# Fitting a minibinder to a bacterial anti-sigma factor antagonist

The surface in question is a mostly helical patch on a bacterial anti-sigma factor antagonist. It mixes oily leucine, methionine, phenylalanine and valine side chains with charged arginine, lysine and aspartate. A 71-residue minibinder covers it, chiefly with its first helix and first strand.

Target: MEITCQQVSDVTLIKVQGRIDHRTATDFGNALKPHLNQCKAGEYKKFIIDLGGVDFMTSAGLRVLMTAAKACDKQKGEVAVAALRPGIKEIFRISRFDLVFRVFSTVKSALENLSPDAAANYKEV

Starting binder: MPELDEDIIELIAEIFKFLYDKNNGKPVEIVIRFSPPSYRPVTSIFRKKFGDKGYNFEVTYDDDKVIIKIR

The predicted pose of the binder on its target:
Amino acid sequence: MEITCQQVSDVTLIKVQGRIDHRTATDFGNALKPHLNQCKAGEYKKFIIDLGGVDFMTSAGLRVLMTAAKACDKQKGEVAVAALRPGIKEIFRISRFDLVFRVFSTVKSALENLSPDAAANYKEV
Amino acid sequence: MPELDEDIIELIAEIFKFLYDKNNGKPVEIVIRFSPPSYRPVTSIFRKKFGDKGYNFEVTYDDDKVIIKIR
């Protein structure tokens, strides 16, 4: 499992790759937490979690995402998820994580919704 | 989908609590879709987590879904 972070204007884009299960969930949470805690008053309140590289996720991974949503909500931030693979999208639908996160088909569409300025400056890697 | 994992059902209950608290105790309604044989664990887990603890809790069943309200 690998996490990378990219700042696009006022949006923090967090890209996750690999499997998120009971073995990696703690590492996933620890890797995600510093990026969410970089949100100081008024500066970095918009986050996109790009899950397009995630091919497997258990309830352990969903619980990490729940903790992230709570942390973001406490700081009055906005967090969205993007690029869910079909299997992960179904897990989100069944678990009702679609009520916790705004879900977008692509990173670009999430950017357009959260920050048109960020969407204009976004360059796919 | 065959059966919901009990861990997933517990997590759905956590989502209800989160949304209820975020809405300042205003009513929350969530629809969960699954096959009928799977919904018994949902009712039991939610009753134990919410009903037995004094929350105002209502469950309505349909052929392919459970509608859960916390008021």
């Amino acid at each position: 499992m690998e996490i990378t972070c990219q700042q696009v204007s006022d949006v923090t884009l967090i890209k996750v790759q690999g499997r998120i299960d009971h073995r990696t969930a703690t590492d996933f949470g620890n890797a995600l937490k510093p990026h969410l805690n970089q949100c100081k008053a008024g500066e970095y309140k918009k986050f996109i979690i790009d899950l397009g590289g995630v091919d497997f996720m258990t309830s352990a991974g969903l619980r990490v995402l729940m903790t992230a949503a709570k942390a973001c909500d406490k700081q009055k931030g906005e967090v969205a998820v993007a690029a869910l693979r079909p299997g992960i999208k179904e897990i989100f639908r069944i678990s009702r994580f679609d009520l916790v996160f705004r879900v977008f088909s692509t990173v670009k569409s999430a950017l357009e919704n959260l920050s048109p300025d960020a969407a204009a400056n976004y360059k796919e890697v | 989908m065959p059966e919901l994992d009990e861990d997933i059902i517990e997590l759905i209950a956590e989502i209800f609590k989160f949304l209820y608290d975020k809405n300042n105790g205003k009513p929350v309604e969530i629809v969960i879709r699954f096959s009928p044989p799977s919904y018994r664990p949902v009712t039991s887990i939610f009753r134990k987590k919410f009903g037995d603890k004094g929350y105002n809790f209502e469950v309505t069943y349909d052929d392919d879904k459970v509608i859960i309200k916390i008021r």

All structures and binding effects here are predictions, and none is an experimental finding. Each mutant changes the running best, initially the starting binder, and is compared with it.

## I12Q and V31T

With I12Q and V31T, predicted affinity is about the same, and neither change is kept. Gln12, in the binder's first helix, preserves isoleucine's contact with target Ser95 and adds a hydrogen bond to the backbone of target Ile94. On the strand, Thr31 loses valine's backbone hydrogen bond to target Arg96. Gain and loss may cancel.

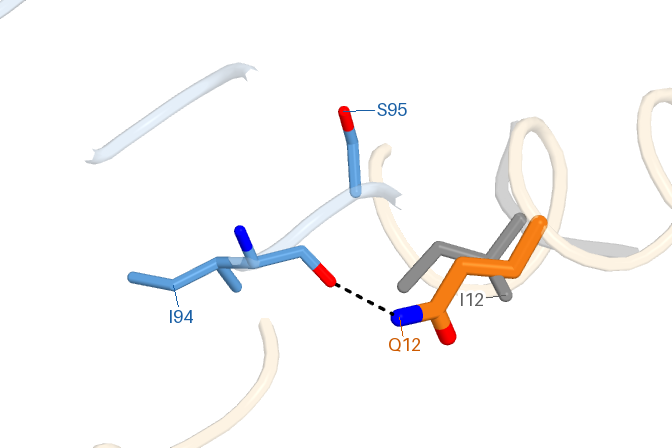
I12Q beside target Ile94 and Ser95, with the old side chain gray, the new one orange and target residues blue. Here and below, any dashes link polar atoms that lie close in one sampled model; a bond that most other predictions lack is treated as absent in the text.

## L4R and F18L

L4R with F18L scores about level with the running best and is dropped. In the binder's opening loop, Arg4 gives up leucine's contact with target Ile94. The helix's Phe18 lay against target Met66, Lys70 and Asp73, whereas the smaller leucine only grazes Met66. These losses cost surprisingly little.

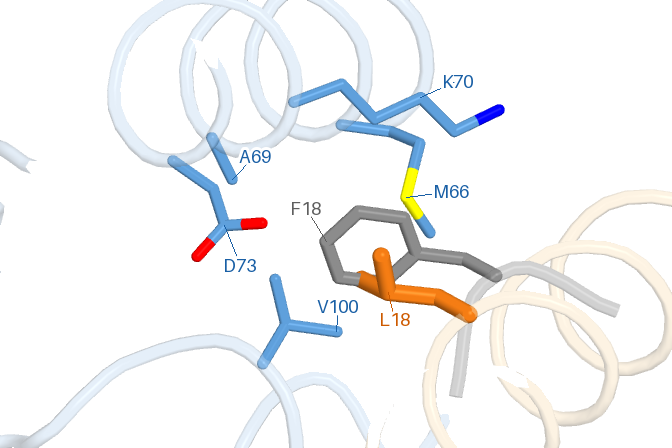
F18L with target Met66, Lys70 and Asp73.

## I15V

I15V is predicted to bind better and becomes the running best. One carbon shorter, valine still meets target Phe97 and Val100 and adds Arg96. Binder Ile12 and Phe16 also reach that arginine, and Phe16 picks up target Leu99 as binder Ile30 loses it. The smaller side chain may let the helix settle more comfortably.

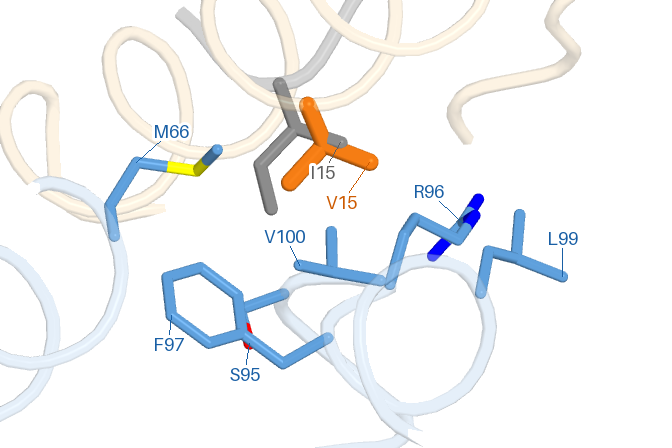
I15V among target Arg96, Phe97 and Val100.

## L11A and F18M

Together, L11A and F18M are predicted to diminish binding sharply, and both are discarded. Binder Leu11 sat among target Ser59, Leu62, Arg63 and Phe97, while Phe18 covered the area around target Met66. The mutant cannot be placed reliably, so its contacts are unknown. Shrinking both side chains plausibly removes too much nonpolar surface.

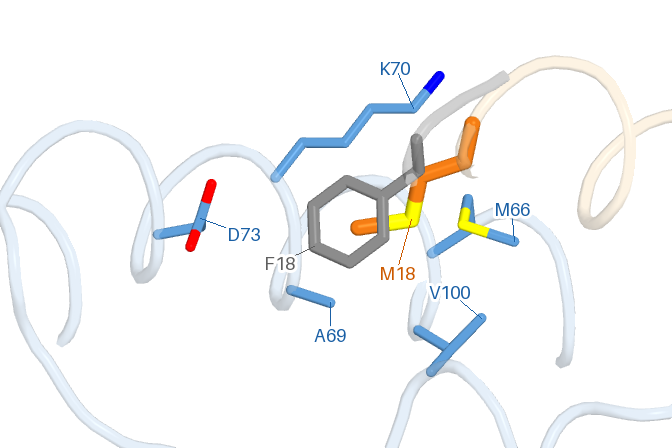
F18M with target Met66, Lys70 and Asp73.

## E14D

The calculation is roughly indifferent to E14D, so the running best stands. In the binder's helix, Glu14 touched target Met66 and formed a salt bridge with Lys70. The shorter aspartate pairs with target Arg63 instead, apparently an even trade.

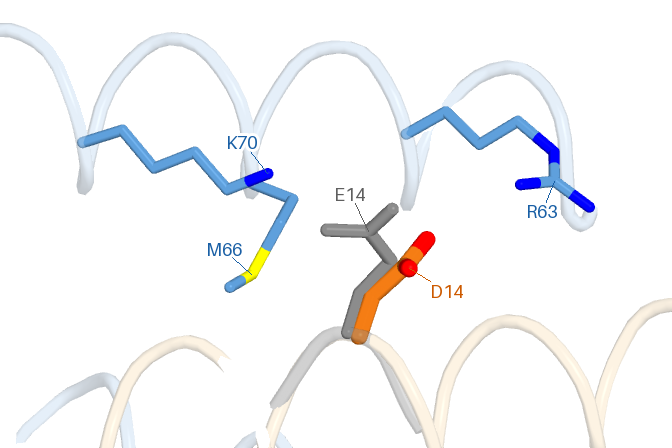
E14D near target Arg63, Met66 and Lys70.

## V31E and R33E

Predicted affinity is higher with V31E and R33E, and both carry forward. On the binder's strand, Glu31 retains the backbone hydrogen bond to target Arg96. Glu33 makes one to target Arg93, where the old arginine had no lasting partner. Acids should suit this positive edge, though the credit cannot be split between them.

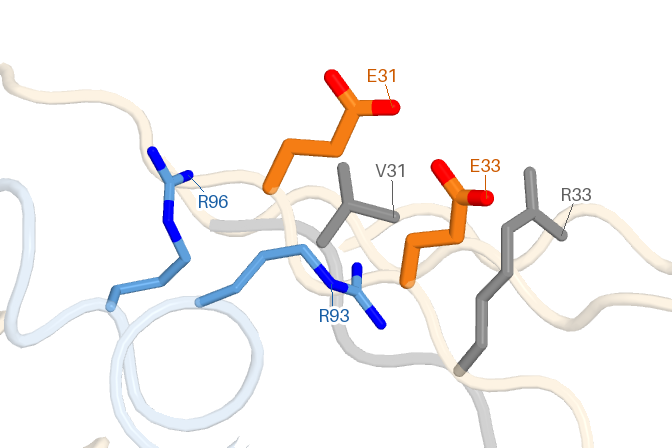
V31E and R33E facing target Arg93 and Arg96.

## E14D and N24G

The combination of E14D and N24G is disfavored by the calculation and set aside. Binder Glu14 now bridges target Arg63 and Lys70, and aspartate keeps only Arg63. Binder position 24 lies in a loop, off the target either way. Since E14D alone was neutral earlier, glycine's added flexibility is a possible culprit.

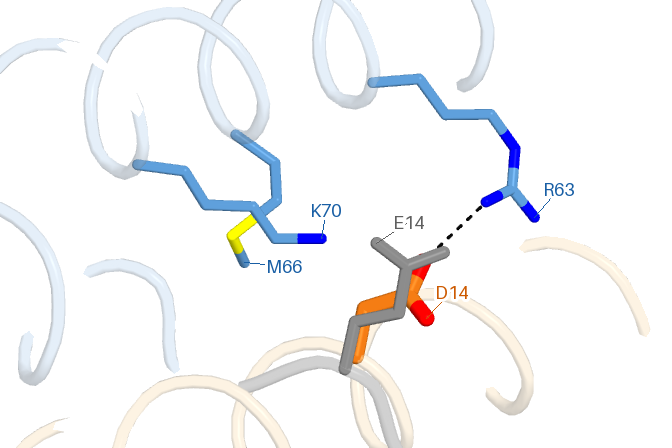
E14D with target Arg63 and Lys70.

## E14D, P37S and D62R

A mutant carrying E14D, P37S and D62R is superior by the score and takes over as the running best. Binder Asp14 again keeps only the bridge to target Arg63. The other changes, in the second helix and second strand, make no lasting target contact. Binder Val15 gains target Met66, Phe18 gains Ala69 and Ile30 gains Arg96, while the opening loop loses contacts. Better seating may explain the result, but no single change can claim it.

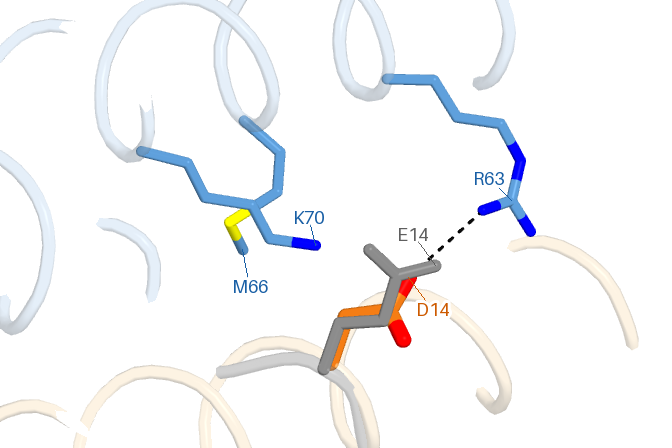
E14D alongside target Arg63, Met66 and Lys70.

## L11F and D14Q

With L11F and D14Q, the binder is predicted to bind much worse, and neither stays. Phe11 reaches target Met66 and Ser95 but leaves Ser59, and neutral Gln14 forfeits the salt bridge to target Arg63. Binder Val15 also loses target Arg96 and Val100, suggesting that the bulky ring may displace the helix.

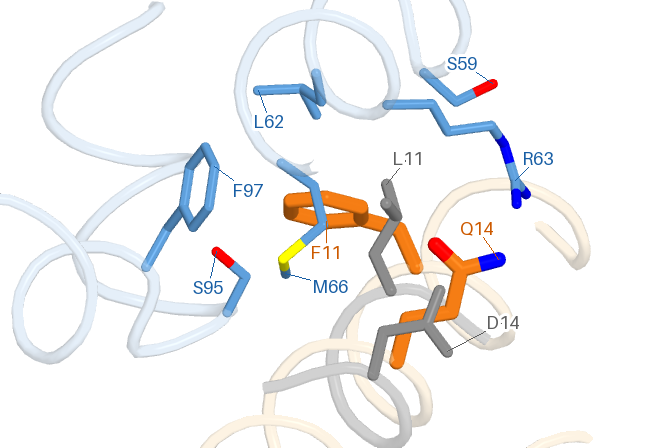
L11F and D14Q near target Leu62, Arg63, Met66 and Phe97.

## I12Q

On its own, I12Q lowers predicted affinity, so isoleucine remains. The binder's glutamine again touches target Ser95 and hydrogen-bonds to the Ile94 backbone. The contacts do not explain the decline, though a partly buried amide may cost more in lost water interactions than its new bond repays.

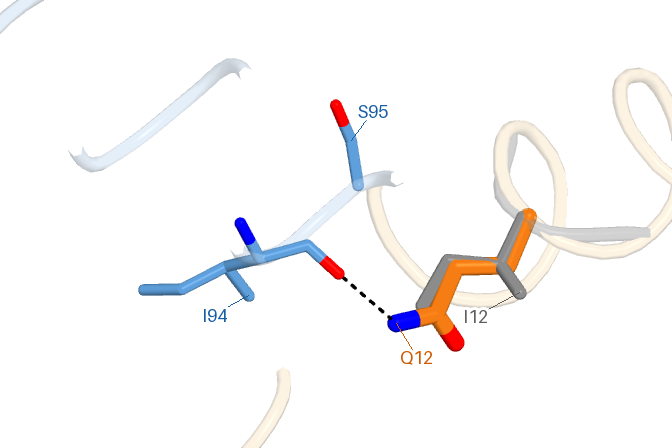
I12Q next to target Ile94 and Ser95.

## L4F and V15A

L4F plus V15A is far inferior by the score and is not kept. Binder Phe4 rests on target Ile94, which leucine only brushed. Alanine, however, scarcely reaches target Met66, Phe97 and Val100, all of which Val15 contacted. Trimming isoleucine to valine helped, but alanine probably leaves a gap.

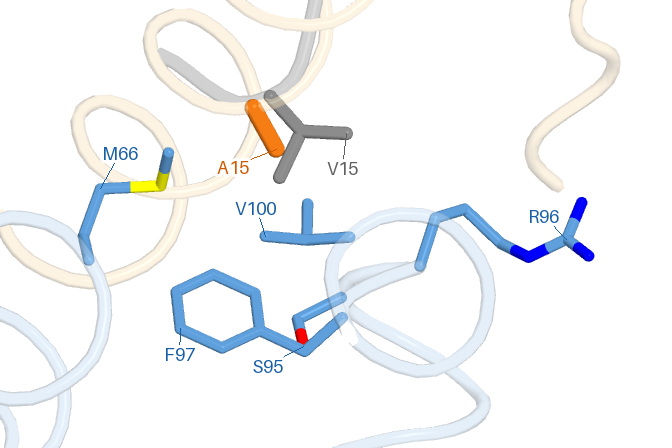
V15A among target Met66, Phe97 and Val100.

## L11Q and I30Y

The calculation strongly disfavors L11Q with I30Y, leaving the running best in place. Polar Gln11 only skims the site leucine filled, and Tyr30 loses isoleucine's hold on target Arg96 and Leu99. The strand's Glu31 and Glu33 also lose their bonds to target Arg96 and Arg93, so both helix and strand appear loosened.

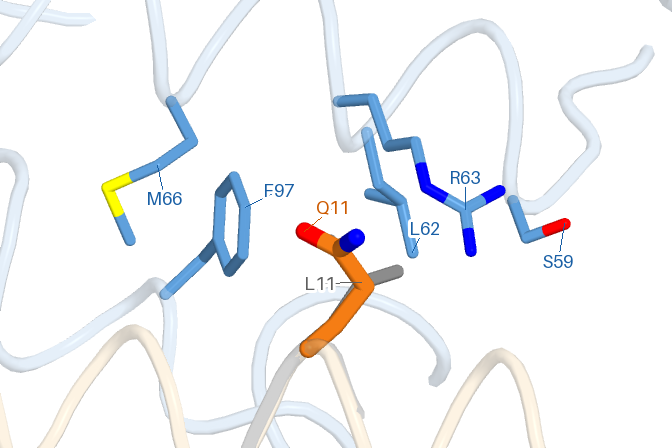
L11Q with target Leu62, Arg63 and Phe97.

## L11Q

L11Q alone is predicted to bind worse and is dropped. Glutamine keeps target Leu62 but loses Ser59, Arg63 and Phe97, and binder Asp14 loses its salt bridge. This site appears to want a nonpolar side chain. The milder decline suggests that I30Y added to the previous mutant's loss.

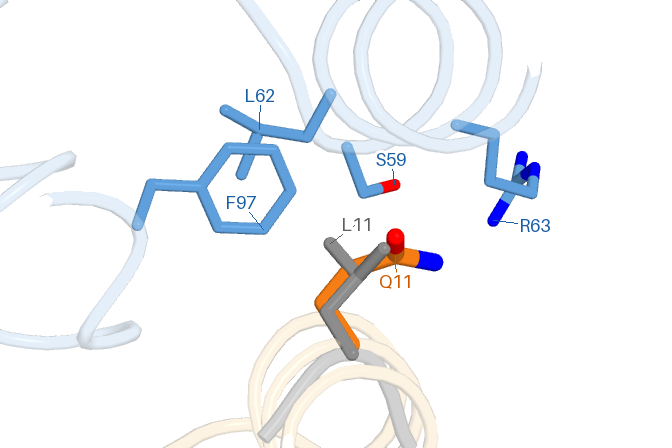
L11Q beside target Ser59, Leu62, Arg63 and Phe97.

## K49R and D63G

K49R and D63G together are predicted to boost binding, and both join the running best. They sit in the binder's second helix and a loop, with no persistent target contact before or after. The contacts offer no explanation.

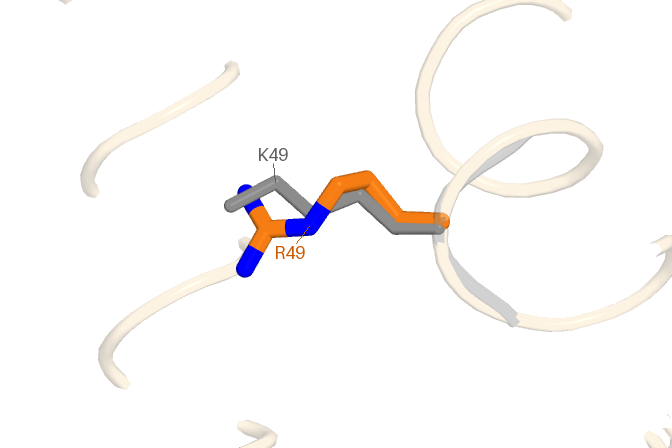
K49R, with no target residue close enough to draw.

## M1G and D21E

The calculation favors M1G with D21E, making this the running best. One removes the binder's first side chain, and the other lengthens an acid in its first helix. Neither position holds the target before or after, so any benefit is presumably indirect.

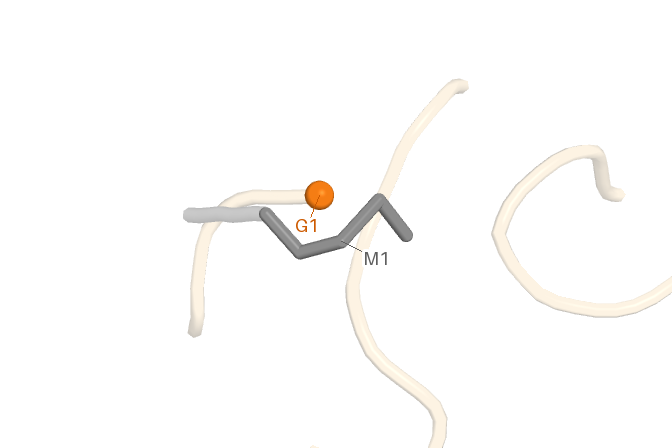
M1G, with no target residue near enough to show.

## K22Q and I30S

Predicted affinity is far lower with K22Q and I30S, and both are discarded. In the binder's helix, Gln22 reduces lysine's salt bridge with target Asp73 to a hydrogen bond. Ser30 hydrogen-bonds to target Arg96 but gives up isoleucine's packing against Arg96 and Leu99. The new bonds seem poor substitutes for charge pairing and nonpolar contact.

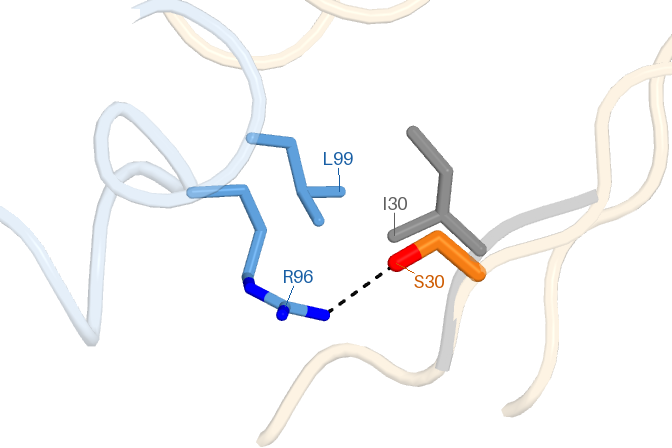
I30S with target Arg96 and Leu99.

## I12Q and V42I

The mutant with I12Q and V42I is predicted to bind much worse, and the running best holds. Gln12 repeats its hydrogen bond to the backbone of target Ile94, while binder Ile30 loses target Arg96. Position 42, in the second helix, stays off the target, but its added bulk might disturb the binder's fold and compound the cost of glutamine.

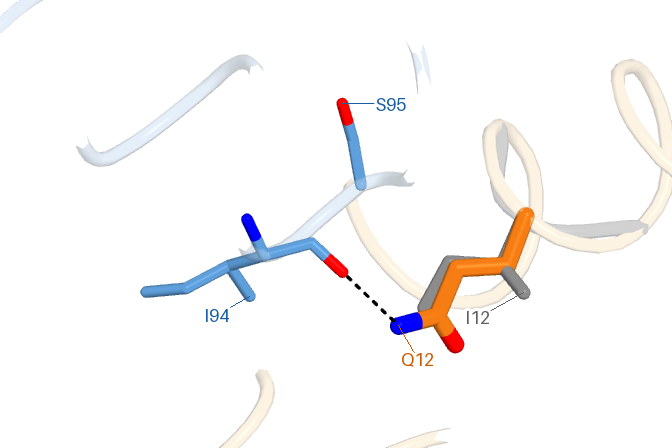
I12Q against target Ile94 and Ser95.

## The resulting binder

The overall best carries M1G, E14D, I15V, D21E, V31E, R33E, P37S, K49R, D62R and D63G. It is predicted to bind far better than the start, with a confidently modelled interface.

Final binder: GPELDEDIIELIADVFKFLYEKNNGKPVEIEIEFSPSSYRPVTSIFRKRFGDKGYNFEVTYRGDKVIIKIR

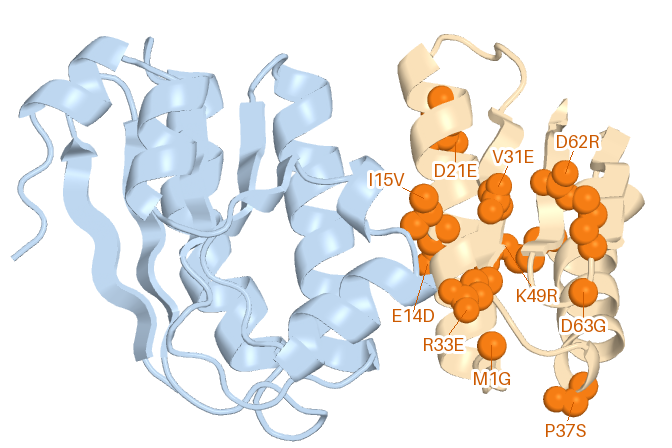
The final complex, with the target pale blue, the binder pale orange and side chains that differ from the start as orange spheres.

## What this target wants

The predictions favor well-sized nonpolar side chains along the binder's first helix: leucine at 11 against target Leu62 and Phe97, isoleucine at 12 beside Ser95, and valine at 15 against Phe97 and Val100. Binder Phe18 covers target Met66, although leucine was tolerated there in one pairing. Binder Leu19 and the strand's Ile30 meet target Leu99.

Around this core, the predictions favor complementary charges: an acid at binder position 14 for target Arg63, lysine at 22 for Asp73, and glutamates at 31 and 33 along Arg96 and Arg93.

They disfavor glutamine at binder position 11 and, on later backgrounds, at 12. Mutants with alanine at 11 or 15, phenylalanine at 11, or tyrosine or serine at 30 also score poorly, though each carried a second change. Above all, the predictions argue against giving up a snug nonpolar contact merely to gain a hydrogen bond.